Review of a minibinder against a DUF3438 family protein

A tryptophan sits on a strand of the target, a DUF3438 family protein from Enterobacterales, offering its broad ring to a 64-residue minibinder. Every structure and binding effect described here is computed, not measured.

Target sequence: TLEAVPGVHPVSHHLPGRITTLYPSALLTVTPLAAWGAGGRTVVALKLTSTVSRKVVLDPRALQGNFVTATFQHRWLGPAGTPEDTTTLYLVTEGRPDKAFIAEPARRNATAVHKTGGSVRREVSRAD

Starting binder sequence: EEGFFLEDKNGRHVIARVSEKKLEEIKKEFGKNVIILLEIDGIFIFEVESDEDFERFKKFIQSQ

The predicted pose of the binder on its target:
């Protein structure tokens, strides 16, 4: 007997508005768009946006985390500022999505600890 | 509600649960104008190529 499969319904993803641990790269940013529940799984949509003035090729093997599957709308980003400078990434997770992602660093410290005479404590401030 | 619609500058996407029978009807009705981005356990993400097909697809998926 088939278990009744519930419909797809909106859920909270509990992810930060900027994600740096999913696809670590200076060439793009990752932001969550929405999430939907389906049985014990969750579909998460994320927007990847280029930060550079040239095409960026995306490698699915760079994705970090514990998810059932991942698929890109397209595996590249056009130059920043063009219509194609974003793509959508869909992830499927078991249960709540925030548990499948690697946690973001607790905070940004050492506002730019600089190599000025080796001083490293001059403006230790939380991001601010 | 069954299914959900997402539209932005990256395209027109539909997240929905469909049966195998309904999937075959979708393929026949829309052909290459609807692309399957993800399929798992009866859950699909479809990409629809045009605004006209998107509106028609939404009605199609809701009608059974």
């Amino acid at each position: 007997t088939l278990e009744a499969v519930p419909g797809v319904h909106p859920v909270s993803h509990h992810l930060p508005g900027r994600i740096t641990t999913l696809y670590p790269s200076a060439l793009l940013t990752v932001t969550p768009l929405a999430a939907w529940g389906a049985g014990g799984r969750t579909v998460v949509a994320l927007k990847l946006t280029s930060t550079v003035s040239r095409k960026v090729v995306l490698d699915p093997r760079a994705l970090q985390g514990n998810f059932v599957t991942a698929t890109f709308q397209h595996r590249w980003l056009g130059p920043a500022g063009t219509p194609e400078d974003t793509t959508t990434l869909y992830l499927v997770t078991e249960g709540r999505p925030d548990k499948a992602f690697i946690a973001e660093p607790a905070r940004r410290n050492a506002t730019a600890v600089h190599k000025t005479g080796g001083s490293v404590r001059r403006e230790v401030s939380r991001a601010d | 509600e069954e299914g959900f619609f997402l539209e932005d500058k990256n395209g027109r996407h539909v997240i929905a649960r469909v049966s195998e029978k309904k999937l075959e009807e979708i393929k026949k009705e829309f052909g290459k104008n609807v692309i399957i981005l993800l399929e798992i356990d009866g859950i699909f993400i479809f990409e629809v190529e045009s605004d006209e097909d998107f509106e028609r697809f939404k009605k199609f998926i809701q009608s059974q």

At the start, binder Phe4, Leu6 and Ile15 gather around that tryptophan, target Trp36. Binder Asn10 and His13 hydrogen-bond to target Gln73 and Tyr90, respectively, while binder Lys9 and Asp41 form salt bridges with target Asp85 and Arg41. Each mutant is made by replacing binder residues in the reference, meaning the best design so far.

So, the D8F/I15L/Q62K mutant versus the starting reference: the mutant is predicted to bind tighter. Binder Asp8 only grazes target Thr88, whereas Phe8 rests against both Thr88 and Leu33, plausibly covering nonpolar surface that suits a carboxylate poorly. Binder Leu15 keeps target Trp36 and trades Val8 for Val43 as the pose shifts. Binder position 62 makes no lasting contact. The replacements share the credit, and this mutant becomes the reference.

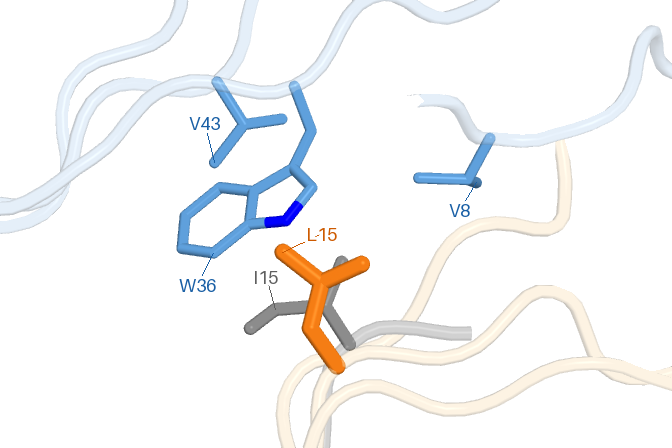
I15L beside target Val8, Trp36 and Val43, with the old side chain gray, the new one orange and target residues blue. The close-ups each come from a single predicted structure, whose polar contacts are dashed; the discussion ignores those that don't recur across predictions.

The way I see it, L15I/L38A/E47R is a large loss for predicted binding. In the reference, binder Leu15 meets target Trp36 and Val43, binder Leu38 covers target Val92, and binder Glu47 brushes target Gln73. The mutant cannot be placed reliably, so lost nonpolar bulk and reversed charge are only possible causes. The reference stands.

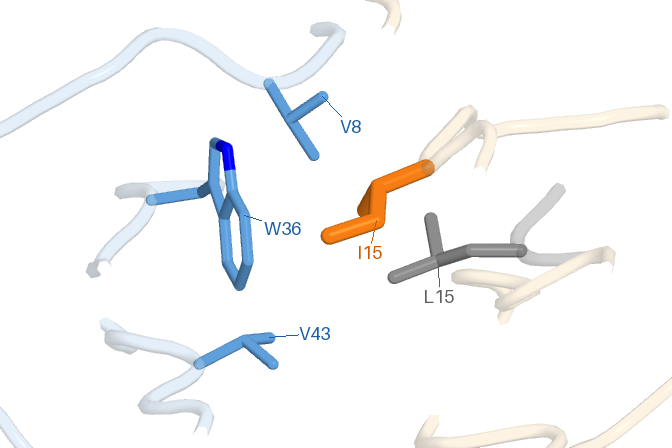
L15I with target Val8, Trp36 and Val43.

Under E1G/E2N/V18I, the computed affinity moves upward. Binder Asn2 only skims target Glu3 and Val5, and binder positions 1 and 18 have no stable partner before or after, so direct contacts explain little. Elsewhere, binder Phe4 picks up target Leu2, and binder Leu37 gains a backbone hydrogen bond to target Thr71. Shedding negative charge near target Glu3 may help. All three replacements carry forward.

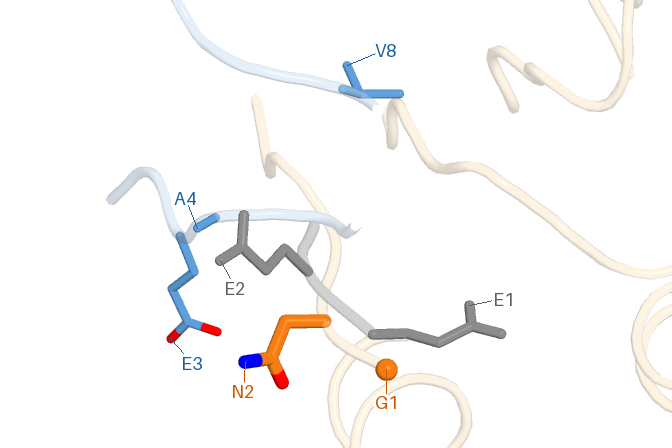
E1G/E2N with target Glu3, Ala4 and Val8.

With N10W/G11Q/E47Q the binder is modified again, and its predicted affinity falls sharply. Binder Asn10, in a loop, hydrogen-bonds to target Gln73 and the backbone of Pro83 and Thr86; tryptophan keeps only the backbone bond to Gln73. Binder Gln47 loses the hydrogen bond that glutamate makes to that same glutamine. Binder Gln11 adds bonds to target Gln73 and Thr88, apparently without compensating. The mutant is dropped.

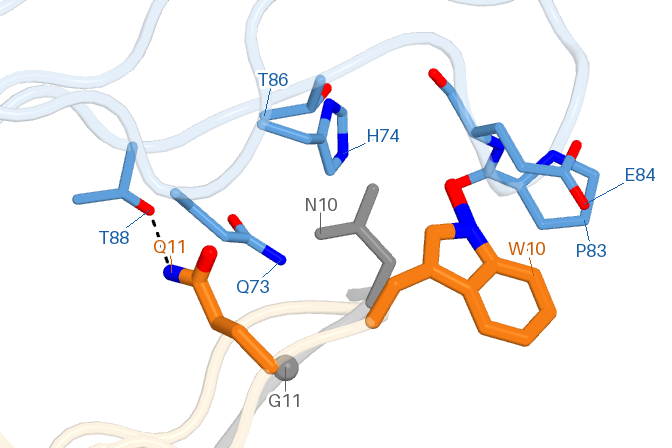
N10W/G11Q with target Gln73, Pro83, Thr86 and Thr88.

As long as F4P/L6E/L37M is included, the binder is expected to underperform the reference by far. On the binder's first strand, Phe4 and Leu6 both press on target Trp36, whereas Pro4 and Glu6 hold no lasting contact. Proline disrupts strand pairing and glutamate suits an aromatic surface poorly, which may explain the altered pose. Binder Met37 reaches target Tyr90 but lacks the backbone bond to Thr71.

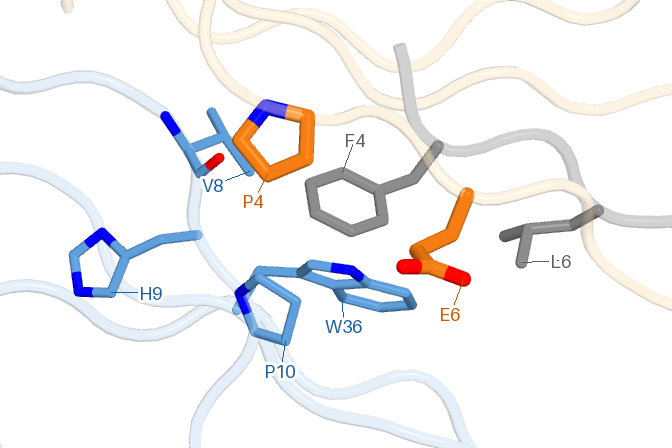
F4P/L6E with target Val8, His9, Pro10 and Trp36, the old binder overlaid on the new pose.

So, R17K/I40V/K62L versus the reference: the mutant binds more weakly in the model. Binder Ile40, on the third strand, touches target Arg41 and Val92, but the shorter valine reaches only Val92. Binder Lys17 settles on target Gly7 in place of arginine's glancing contacts, and binder position 62 stays unengaged. Thinner packing at target Arg41 may contribute, and the reference is kept.

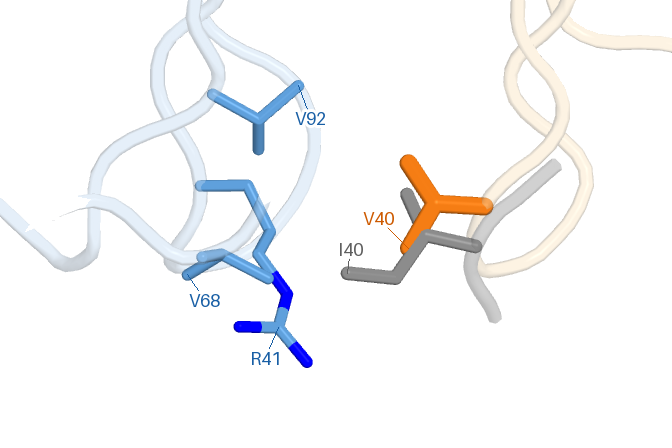
I40V with target Arg41, Val68 and Val92.

As I read the prediction, F4S/H13L/A16V is a heavy loss for binding. Binder Phe4 nestles between target Trp36 and the target's N-terminal stretch, while serine merely brushes Val5 and Val8 there. Binder Leu13 still meets target Gln73 and Tyr90 but gives up histidine's Thr88 contact and hydrogen bond to Tyr90. Binder Val16 hardly reaches target Val8. The pose moves, plausibly because both rings are gone, and nothing carries forward.

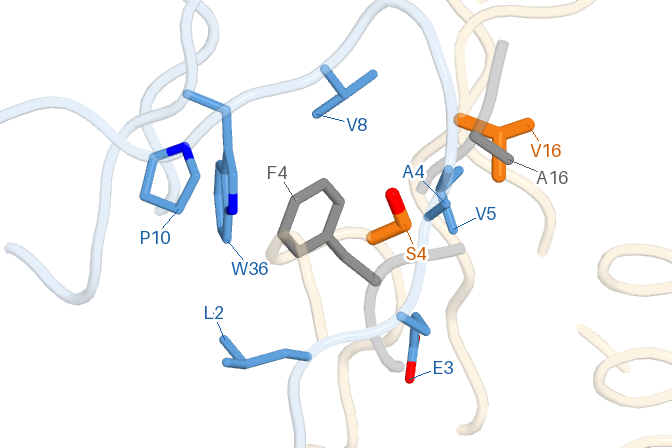
F4S/A16V with target Val5, Val8, Pro10 and Trp36.

Under L6A/N10T/H13A, the modelled affinity moves far below that of the reference. Binder Leu6 normally lies across target Trp36 and Tyr90, while binder Asn10 and His13 supply hydrogen bonds around target Gln73 and Tyr90. No dependable pose emerges for the mutant. Shortening all three side chains probably removes packing and polar anchoring together.

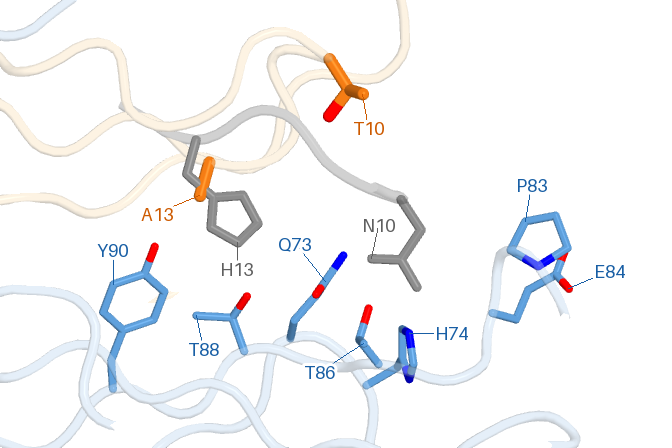
N10T/H13A overlaid on the earlier design's pose, with target Gln73, Pro83, Thr86, Thr88 and Tyr90.

It is through G3M/N10D/H13K that the binder next changes, and its predicted affinity falls steeply. Binder Gly3 only skims the target, so suspicion rests on the polar contacts of binder Asn10 and His13. Aspartate lacks asparagine's side-chain donor, and lysine lacks a flat ring. With no trustworthy placement of the mutant this remains conjecture, and the reference holds.

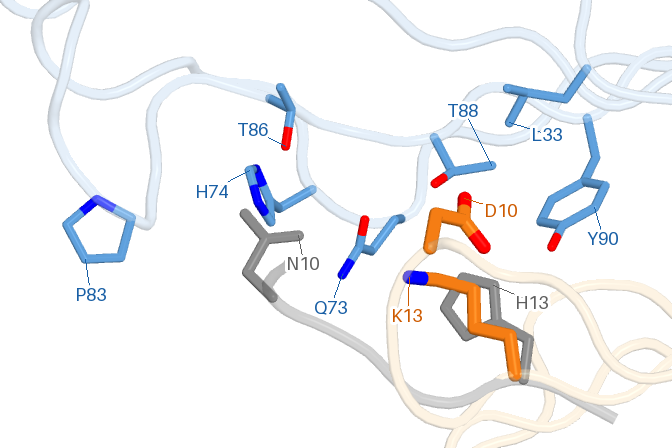
N10D/H13K overlaid on the earlier design's pose, with target Gln73, Pro83, Thr86 and Tyr90.

As long as it carries L6I/G11R/R17D, the binder is predicted to trail the reference badly. Binder Ile6 keeps target Trp36 but loses Tyr90, perhaps because it branches closer to the backbone than leucine. Binder Arg11 leans on target Gln73, which glycine scarcely touches, while binder Asn10 loses its backbone bond to that residue, suggesting a displaced loop. Binder Asp17, like arginine, makes only faint contact.

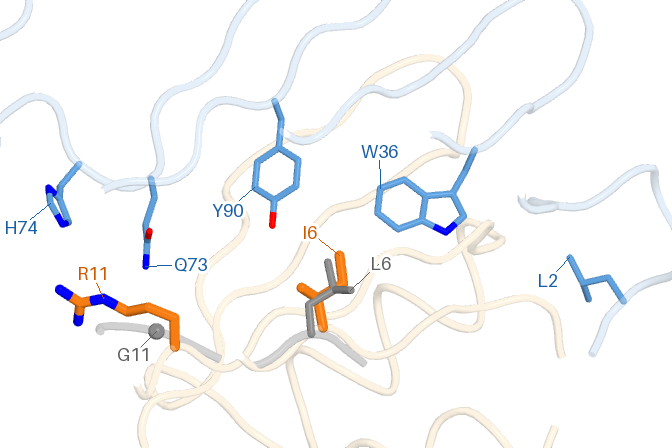
L6I/G11R with target Trp36, Gln73 and Tyr90.

So, G3N/F5N/N10L versus the reference: the mutant is computed to bind far more weakly. Binder Leu10 retains the backbone bond to target Gln73 and meets Tyr90, but cannot make asparagine's side-chain bonds. Binder positions 3 and 5 have marginal contact at most, before or after, yet Phe4 between them leaves target Pro10 and Trp36 as the pose changes. Either disturbance could matter, and the mutant is set aside.

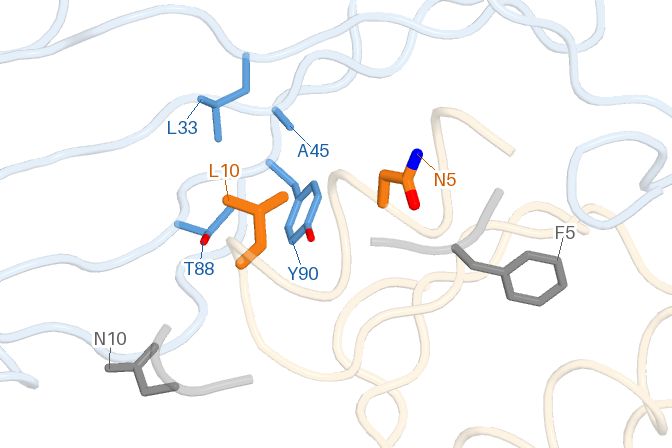
N10L/F5N with target Leu33, Ala45, Thr88 and Tyr90, the old binder overlaid on the new pose.

The way I see it, G3S/H13V/E20L is a major loss for modelled binding. Binder His13 lies against target Gln73, Thr88 and Tyr90, whereas valine just grazes Tyr90. Binder Leu37 also loses its hold on target Thr71 and Gln73. Contacts at binder positions 3 and 20 do not change, so valine's short reach is the likeliest cause, though it is not tested alone. The reference stays.

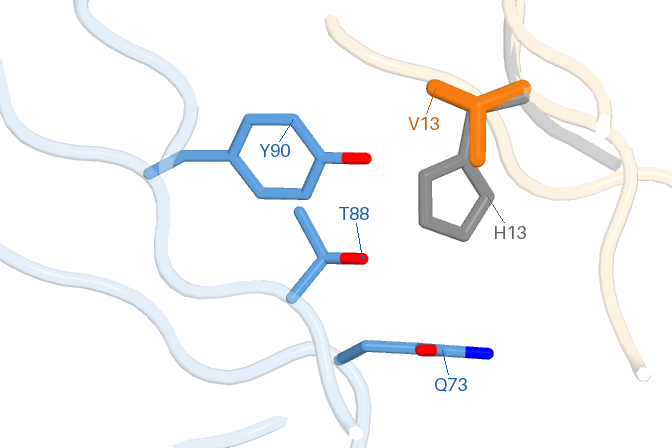
H13V with target Gln73, Thr88 and Tyr90.

Under F4Y/F8Y/K9R, the predicted affinity moves downward. Binder Tyr4 keeps target Pro10 and Trp36 but loses Leu2, Glu3, Ala4 and Val8, suggesting that the added hydroxyl fits poorly. Binder Tyr8 has the same partners as phenylalanine. Binder Arg9 remains on target Pro83 without lysine's salt bridge to Asp85, despite the conserved charge. These replacements are not kept.

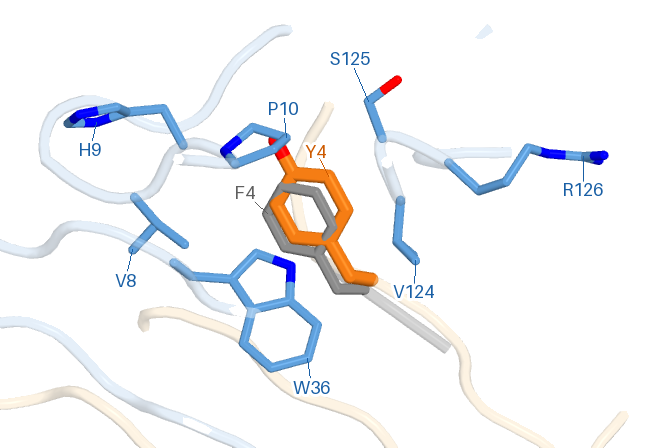
F4Y with target Val8, His9, Pro10 and Trp36.

When L6E/K9L/E47Q modifies the binder, its computed affinity falls. Binder Glu6 only brushes target Trp36, where leucine covers both Trp36 and Tyr90. Binder Leu9 meets target Lys47 in place of Pro83 and Asp85, and binder Gln47 loses the hydrogen bond to target Gln73. Placing a charge against aromatic rings while giving up polar links plausibly explains the decline. The reference is unchanged.

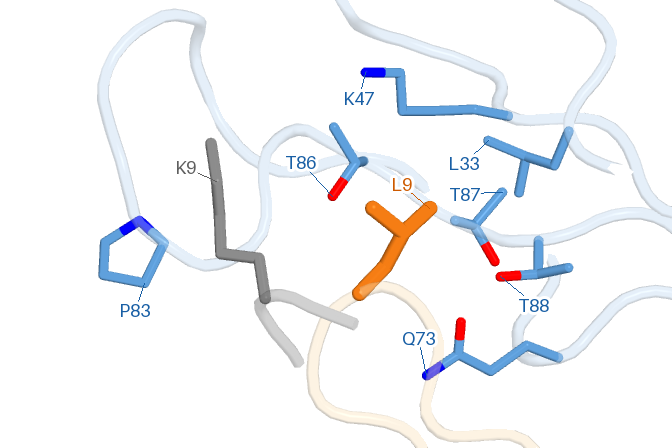
K9L with target Leu33, Lys47, Pro83 and Thr86.

As long as H13F/R17P/I43L is included, the binder is expected to outbind the reference. Binder Phe13 stays against target Gln73 and Tyr90 without histidine's hydrogen bond, suggesting that a flat ring matters more here than polarity. Binder Pro17 sits on target Val5 and Val8, a nonpolar match where arginine makes only passing contact. Binder Leu43 touches target Val8 and Ala38 more lightly than isoleucine does. The pose adjusts, bringing binder Phe8 onto target Ala45. The three replacements enter the reference together.

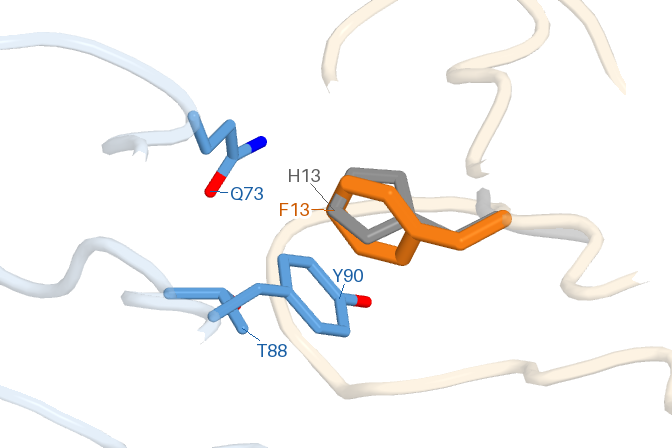
H13F with target Gln73, Thr88 and Tyr90.

So, F4W/L37M/E47H versus this reference: the mutant is predicted to bind much more weakly. Binder Phe4 fits among target Val8, His9, Pro10 and Trp36, where tryptophan may be too large. Binder Leu37 and Glu47 both lie against target Gln73, so that patch could suffer too. The mutant has no reliable pose to distinguish these explanations, and it is discarded.

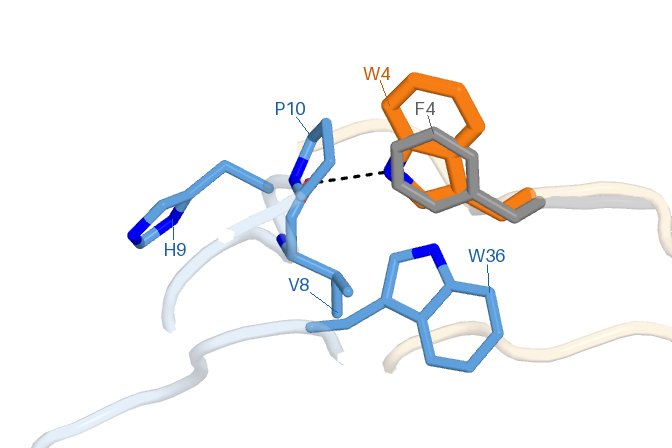
F4W with target Val8, His9, Pro10 and Trp36.

The best design overall carries E1G/E2N/D8F/H13F/I15L/R17P/V18I/I43L/Q62K. It is predicted to bind far better than the start, and its interface is modelled with confidence.

Final binder sequence: GNGFFLEFKNGRFVLAPISEKKLEEIKKEFGKNVIILLEIDGLFIFEVESDEDFERFKKFIKSQ

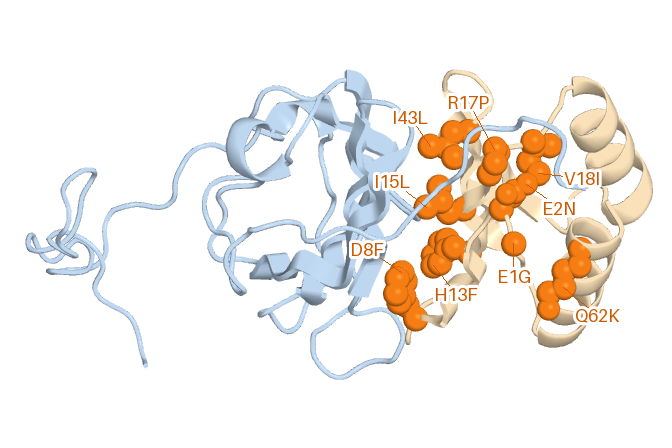
The whole final complex, with the target pale blue, the binder pale orange and side chains that differ from the start as orange spheres.

The predictions favor a nonpolar strand face over target Trp36 and Tyr90, although each preference is inferred from replacements made in groups. On the binder, that means phenylalanine at position 4 between target Trp36 and Pro10, leucine at 6 spanning both target rings, and phenylalanine at 8 over target Leu33, Ala45 and Thr88. Binder position 13 suits a flat ring against target Gln73 and Tyr90, while binder Leu15 and Pro17 cover target Val8.

The favored polar anchors are binder Asn10, bonded to target Gln73 and Thr88, binder Glu47 at target Gln73, and the backbone of binder Leu37 at target Thr71. Binder Ile40 and Asp41 engage target Arg41, and binder Ile45 rests on target Tyr90, though Asp41 and Ile45 are never varied.

The predictions disfavor every mutant that replaces binder Phe4, Leu6, Asn10 or Glu47, even with a close chemical relative, and every one that removes the ring at position 13. Above all, they argue against putting small or charged side chains where the binder covers the target's aromatic rings.